# Fitting a minibinder to a DUF370 protein

The target is a bacterial DUF370 domain-containing protein, or possibly one domain of it. Its binding site consists mainly of β-strands, bordered by helices and loops.

Target sequence: MKYIEVNVKTALIVHGFDEDNQEIIEKVNDENYMKKLVSIERIQSISNQYLLVSSSHGRIIYWEYEEDYAEIKAKLESQGMIV

Starting minibinder, 76 residues: DNDGGFTLVGSPLMVEEFERLFDRGLSLARVARIIARRFLRMGVSEADLRAVERVLSRSPRLRRAQAEVERILAAQ

Co-folded model of the target and the binder:
């Protein structure tokens, strides 16, 4: 099982969609970045703003991360995970 | 290599999630709105639609939603 280290802070946890097709979001806001080991097989995508991850319960989580997008992308490329 | 600040990782998870919306019986229009809002939250806008193409071209059903997704992004 392959992991990358990412420093993350705010999590936006998606619980579903409301009647207006908006994501129902639970925001877990931290004051500081914390290092996490993230399973590469659970990463759906990454953008300049978020790392998008599938949880073990099938929920989608947007993680705010500290590193530059290029740095995380490079980590994923080094693991052969970029499509 | 300028990818516009979005990368689809090597797992098909995002495509499978979006395809499940059709399996739940949601209309093409509703699927397109949900997908567009996901891209917007990720910070992808009409300025770089390559991200939209990269994801949606991986599935015939999702490709059908592409024009509507792009239209919604352009309306923001």
């Amino acid at each position: 099982m392959k992991y990358i280290e990412v420093n993350v802070k705010t999590a936006l946890i998606v619980h579903g969609f409301d009647e207006d097709n908006q994501e129902i979001i639970e925001k877990v806001n931290d004051e500081n970045y914390m290092k996490k080991l993230v399973s590469i097989e659970r990463i759906q995508s990454i953008s300049n703003q978020y790392l998008l991850v599938s949880s073990s319960h099938g929920r989608i989580i947007y993680w705010e991360y500290e590193e530059d997008y290029a740095e995380i992308k490079a980590k994923l490329e080094s693991q052969g995970m970029i499509v | 290599d300028n990818d516009g600040g979005f990368t689809l990782v090597g797992s098909p998870l995002m495509v499978e999630e979006f395809e499940r919306l059709f399996d739940r019986g949601l209309s093409l229009a509703r699927v397109a709105r949900i997908i567009a809002r996901r891209f917007l939250r990720m910070g992808v806008s009409e300025a770089d639609l390559r991200a939209v193409e990269r994801v949606l071209s991986r599935s015939p059903r999702l490709r059908r939603a592409q024009a509507e997704v792009e239209r919604i992004l352009a309306a923001q």

All structures and binding changes here come from computer prediction, not from laboratory measurement. Each mutant is made from and compared with the reference, the best design so far. Residues belong to the binder unless marked as the target's.

## The first helix and the N-terminal segment

Q: L21, in the first helix, grazes target F17. What does L21A do?

A: Predicted affinity decreases, so the starting design remains the reference. A21 has no lasting contact, and the hydrogen bonds from E17 to target Q44 and from R30 to target N21 disappear. Leucine's bulk may help position these other residues.

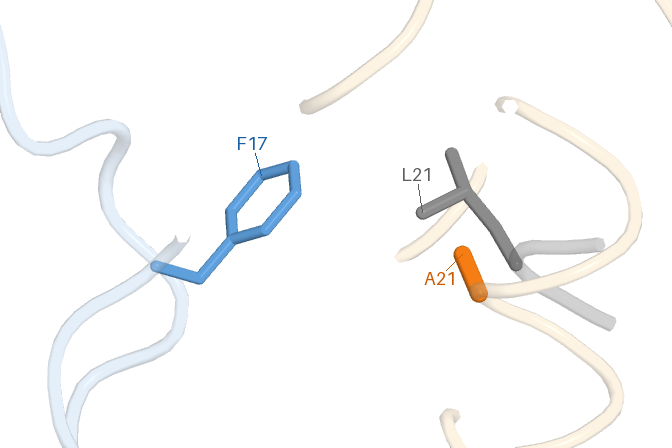
L21A beside target F17, with the old side chain gray, the new one orange and the target blue. Here and below, any dashes link polar atoms that lie close in one sampled model; some don't hold up in repeat predictions, and the text doesn't count them.

Q: T7, in the strand, pairs with the backbone of target I46 and hydrogen-bonds to target Y69. E17, in the first helix, hydrogen-bonds to target Q44 and touches target I60. What follows from T7M with E17I?

A: Predicted binding is far weaker, and the pair is dropped. No reliable bound arrangement emerges. Both substitutions remove polar groups, but their effects cannot be separated.

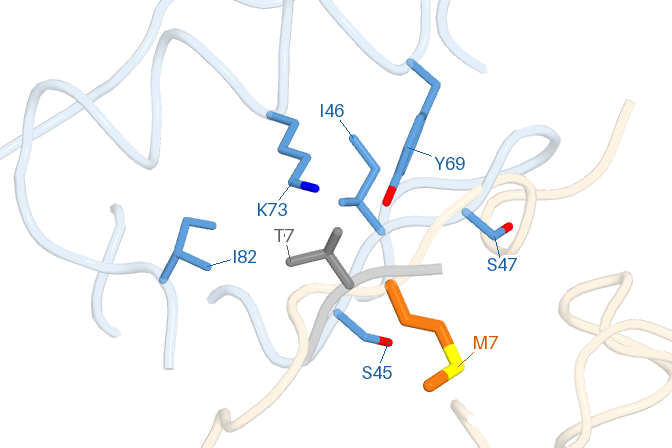
T7M laid onto the earlier pose, near target I46, Y69 and I82.

Q: M14, in the first helix, rests against target Q44, which E17 also contacts. How does M14R with E17N fare?

A: The pair is predicted to destabilize the complex greatly and is discarded. The binder cannot be placed with confidence, so a disturbed fit around target Q44 is only a possible cause.

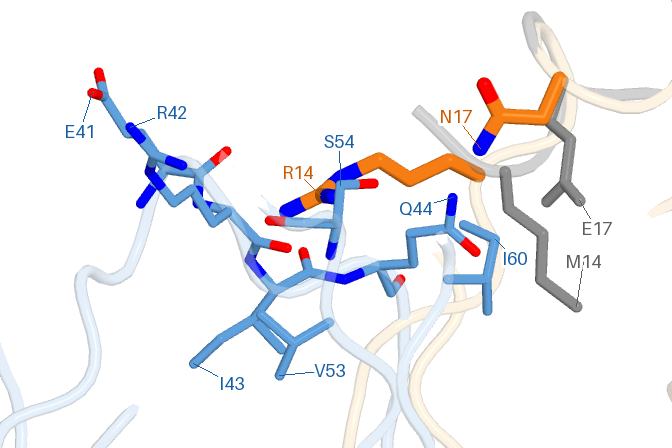
M14R and E17N laid onto the earlier pose, near target R42, Q44 and I60.

Q: What if M14S alone changes the side chain lying against target Q44?

A: Predicted affinity decreases sharply, and M14 stays. The binder's placement is again uncertain. Serine is short and polar, so it probably cannot fill the space methionine occupies.

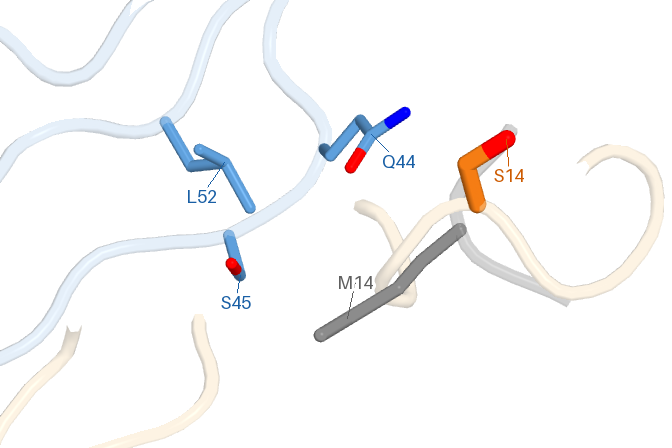
M14S near target Q44, S45 and L52.

Q: G4, in the loop before the strand, brushes target N48. What is the effect of G4P?

A: It is computed to be unfavorable and is not kept. P4 makes no steady contact. Farther away, R24 gains a hydrogen bond to target N21 while R30 loses its own. Proline restricts the backbone and may shift how the binder sits.

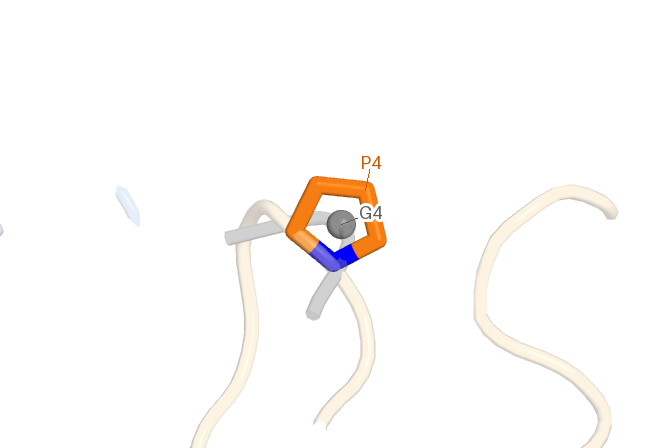
G4P, with no target residue close enough to draw.

## The second helix and the loop leading into it

Q: R38, in the second helix, forms a salt bridge with target E23, lies against target I60 and Y62, and hydrogen-bonds to that tyrosine. What happens with R38V?

A: Predicted binding is much weaker, so R38 stays. No dependable pose is found. Short, uncharged valine presumably cannot replace either arginine's reach or its polar tip.

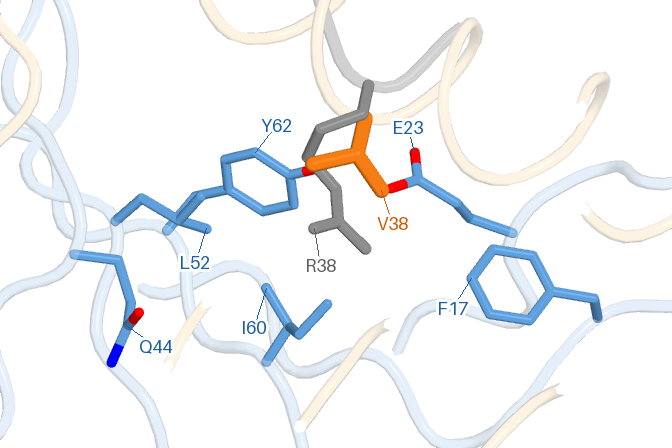
R38V among target E23, I60 and Y62.

Q: L26, in the loop before the second helix, has no persistent target contact. What does L26Y do?

A: Predicted affinity increases, and this mutant becomes the reference. Y26 lightly touches target F17. An aromatic neighbor may suit that ring, though so faint a contact hardly explains the gain.

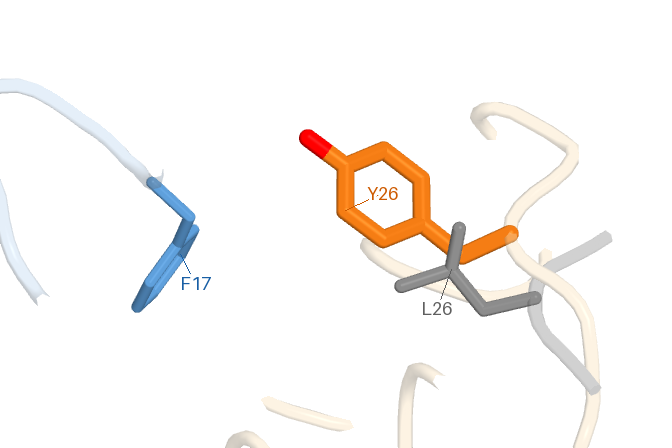
L26Y beside target F17.

Q: Like R38, R41 forms a salt bridge with target E23, and it also leans on target I25 and Y62. How does R38L with R41K compare?

A: The pair is predicted to diminish binding greatly and is dropped. Both new residues touch target E23 without a salt bridge, and G10 loses its backbone bonds to target I43 and Q44. Lysine's charge apparently cannot sustain the network in this combination.

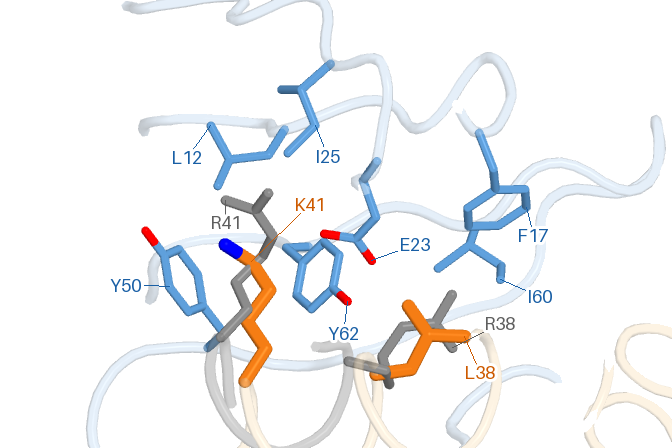
R38L and R41K near target E23, I25, I60 and Y62.

Q: R33, in the same helix, touches target N21. What if R33E accompanies R41L, which replaces a salt-bridge partner of target E23?

A: Predicted affinity decreases steeply, and neither is kept. E33 has no stable contact, while L41 merely touches target E23. The lost bridge and an added negative charge near this acidic stretch could both contribute.

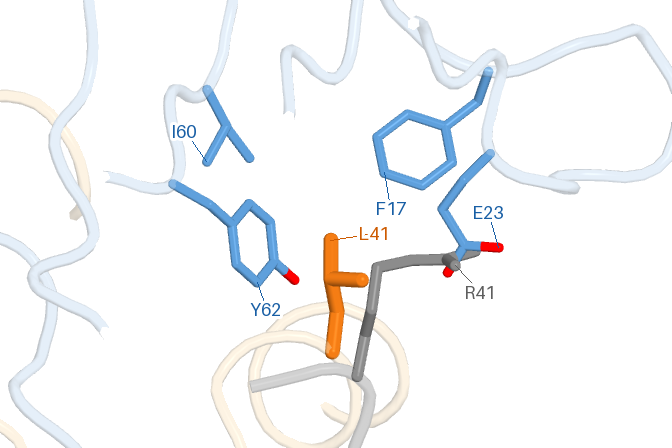
R41L near target E23 and Y62, with the old binder laid onto the new pose.

## Around the strand and along the second helix

Q: G10, in the loop after the strand, makes backbone hydrogen bonds with target I43 and Q44, while R33 lies against target N21. What comes of G10N with R33G?

A: The pair is predicted to boost binding, and both join L26Y in the reference. N10 keeps those bonds and adds one to the backbone of target E41, while G33 only skims target N21. V9 now reaches target L76, L13 meets target S54, and R30 bonds to the backbone of target F17. Asparagine's amide plausibly helps, but neither substitution is tested alone.

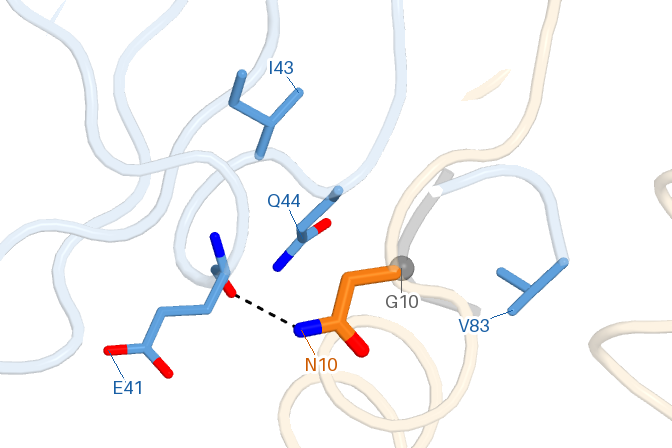
G10N near target E41, I43 and Q44.

Q: G5, just before the strand, shares a backbone hydrogen bond with target N48. What does G5N change?

A: Predicted binding is essentially unchanged, so G5 stays. N5 keeps the backbone bond and adds a hydrogen bond and packing with target N48. These may only repay the cost of taking the amide out of water.

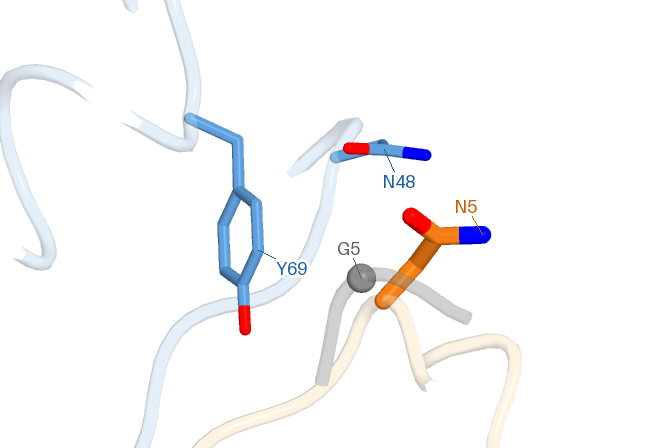
G5N near target N48 and Y69.

Q: T7 hydrogen-bonds to target Y69, and I34, in the second helix, contacts target F17 and N21. How does T7F with I34S fare?

A: The combination is computed to be highly unfavorable and is discarded. F7 contacts target I46, Y69, K73 and E77, and S34 hydrogen-bonds to target N21. These additions apparently cannot offset losing threonine's hydroxyl, isoleucine's nonpolar bulk, or both.

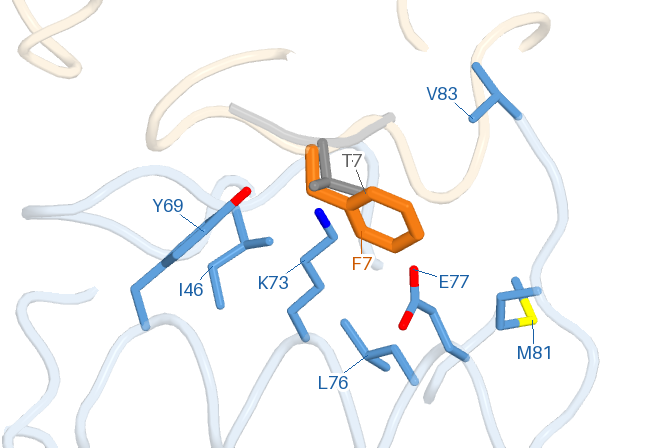
T7F among target I46, Y69, K73 and E77.

Q: R37, in the second helix, bonds to the backbone of target D20 and lies along target N21 and Q22. What about R37T?

A: Predicted affinity stays about level, and the reference keeps R37. T37 bonds to the backbone of target N21 and still touches target Q22, so one backbone partner seems to stand in for another.

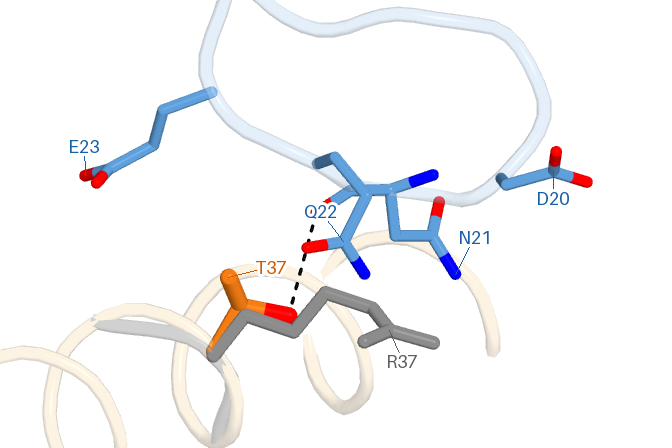
R37T beside target D20, N21 and Q22.

Q: R38 engages target E23, I60 and Y62. What does R38L do by itself?

A: Predicted binding is weaker, and arginine is retained. L38 touches target L52 but gives up the salt bridge and the hydrogen bond to target Y62. As with valine, nonpolar bulk seems a poor substitute for those interactions.

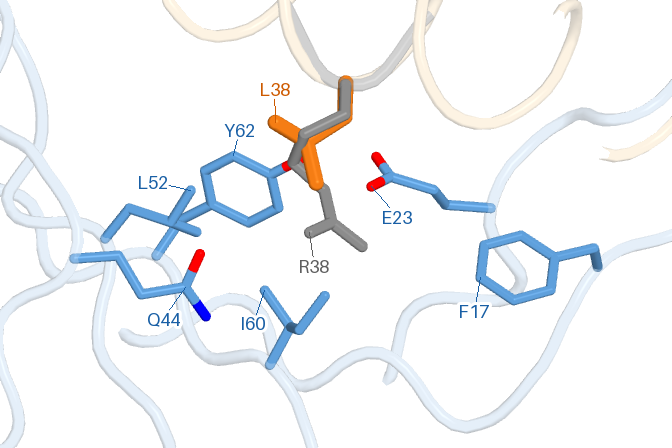
R38L among target E23, L52, I60 and Y62.

Q: V9, just after the strand, nestles among target I43, Q44, S45, L76 and M81, while R41 pairs with target E23. What results from V9L with R41M?

A: The mutant is predicted to destabilize the complex and is set aside. L9 keeps its backbone bond to target Q44 and gains target I46, but loses target M81. M41 touches target Y50 and Y62 without a salt bridge. Altered fit or lost charge could be responsible.

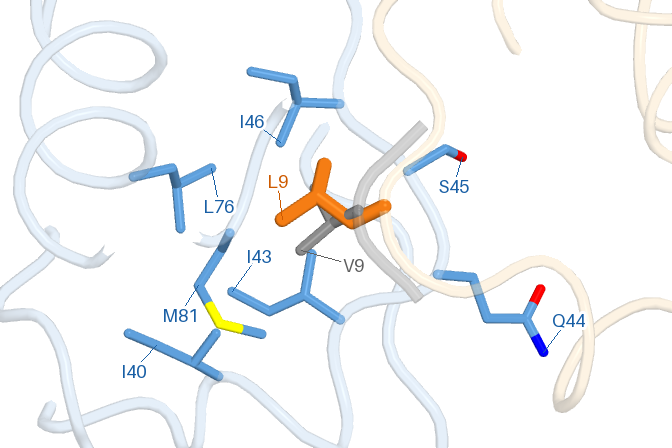
V9L among target I43, I46, L76 and M81.

## The strand and the start of the first helix

Q: T7V exchanges a hydroxyl for a methyl in the residue that hydrogen-bonds to target Y69. What is the effect?

A: Predicted affinity decreases, so T7 stays. V7 preserves the backbone pairing and contacts target I46, Y69 and I82, but the bond to the tyrosine is gone. Because valine nearly matches threonine's shape, this points to the hydroxyl.

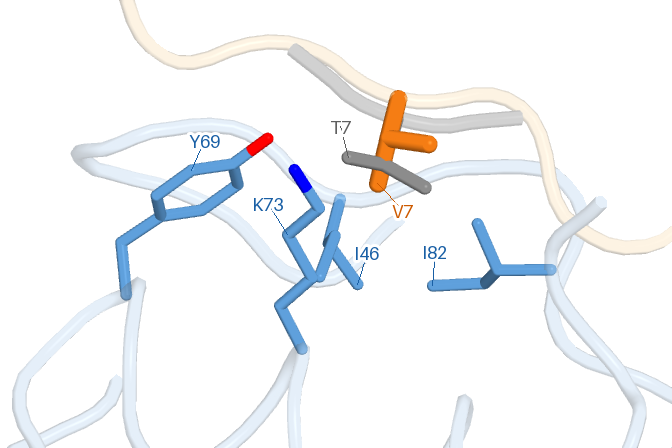
T7V near target I46, Y69 and I82.

Q: In the first helix, P12 grazes target V83, and L13 contacts target R42, Q44 and S54. How does P12V with L13W compare?

A: The pair is predicted to diminish binding and is not carried forward. V12 has no lasting contact, and W13 keeps target Q44 and S54 but loses target R42. The large ring may fit poorly, or proline may help shape the helix's start.

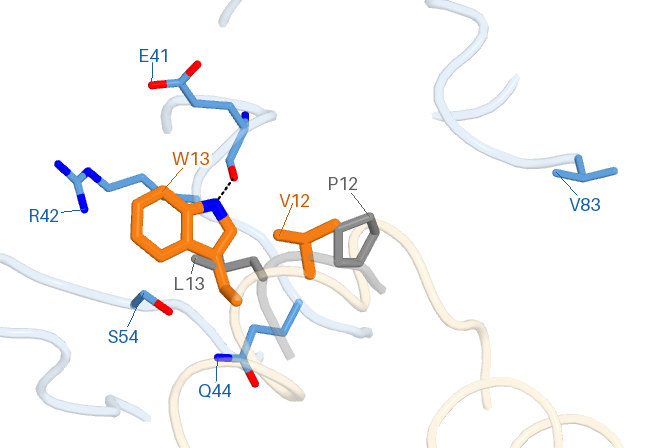
P12V and L13W near target R42, Q44, S54 and V83.

Q: What happens when T7I puts a larger branched side chain on the residue that bonds to target I46 and Y69?

A: Predicted binding is weaker, and threonine remains. I7 keeps the backbone pairing and touches target Y69 and K73, while V9 loses contact with target S45 and L76. The missing hydroxyl again offers a likely reason.

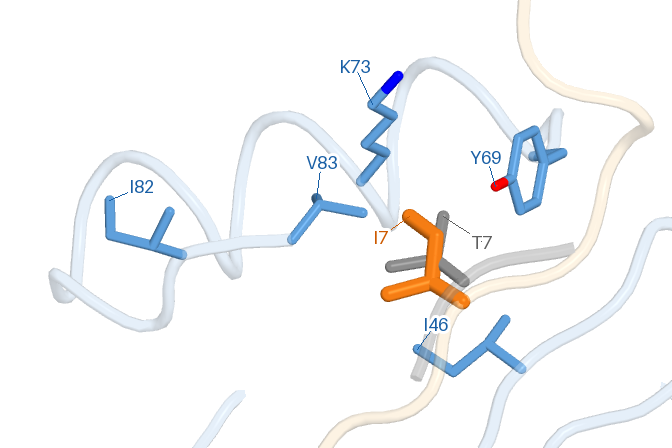
T7I near target I46, Y69 and K73.

## The whole interface

The best design carries G10N, L26Y and R33G. Its predicted binding is far stronger than the starting design's, and its interface is modelled with confidence.

Final sequence: DNDGGFTLVNSPLMVEEFERLFDRGYSLARVAGIIARRFLRMGVSEADLRAVERVLSRSPRLRRAQAEVERILAAQ

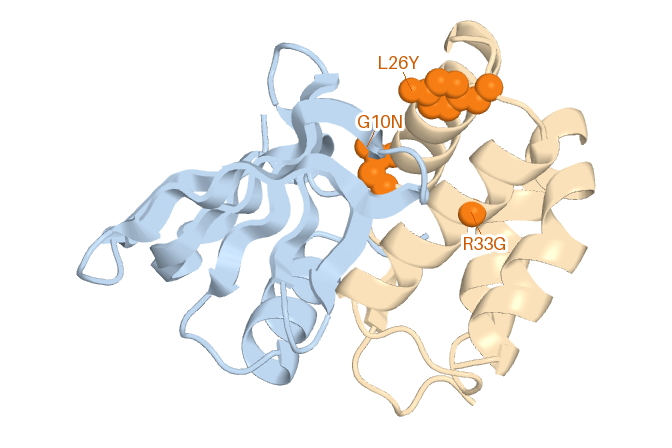
The final complex, with the target pale blue, the binder pale orange and the side chains changed from the start as orange spheres.

The predictions favor a binder whose backbone, at positions 5, 7, 9 and 10, hydrogen-bonds along the target from I43 to N48. Position 7 prefers threonine, whose hydroxyl reaches target Y69. Nonpolar V9, L13 and M14 cover the area around target Q44, while L21, Y26 and I34 gather around target F17. Asparagine at 10 is favored together with glycine at 33.

On the second helix, the favored designs keep arginines at 38 and 41, pairing with target E23 and lying against target Y62, though only position 38 is tested alone. The untested M42 makes broad contact nearby, including target Y50 and L52.

The predictions argue against shrinking M14 or L21, placing proline at 4, or putting purely nonpolar side chains at 7 or 38, even when they bring new contacts.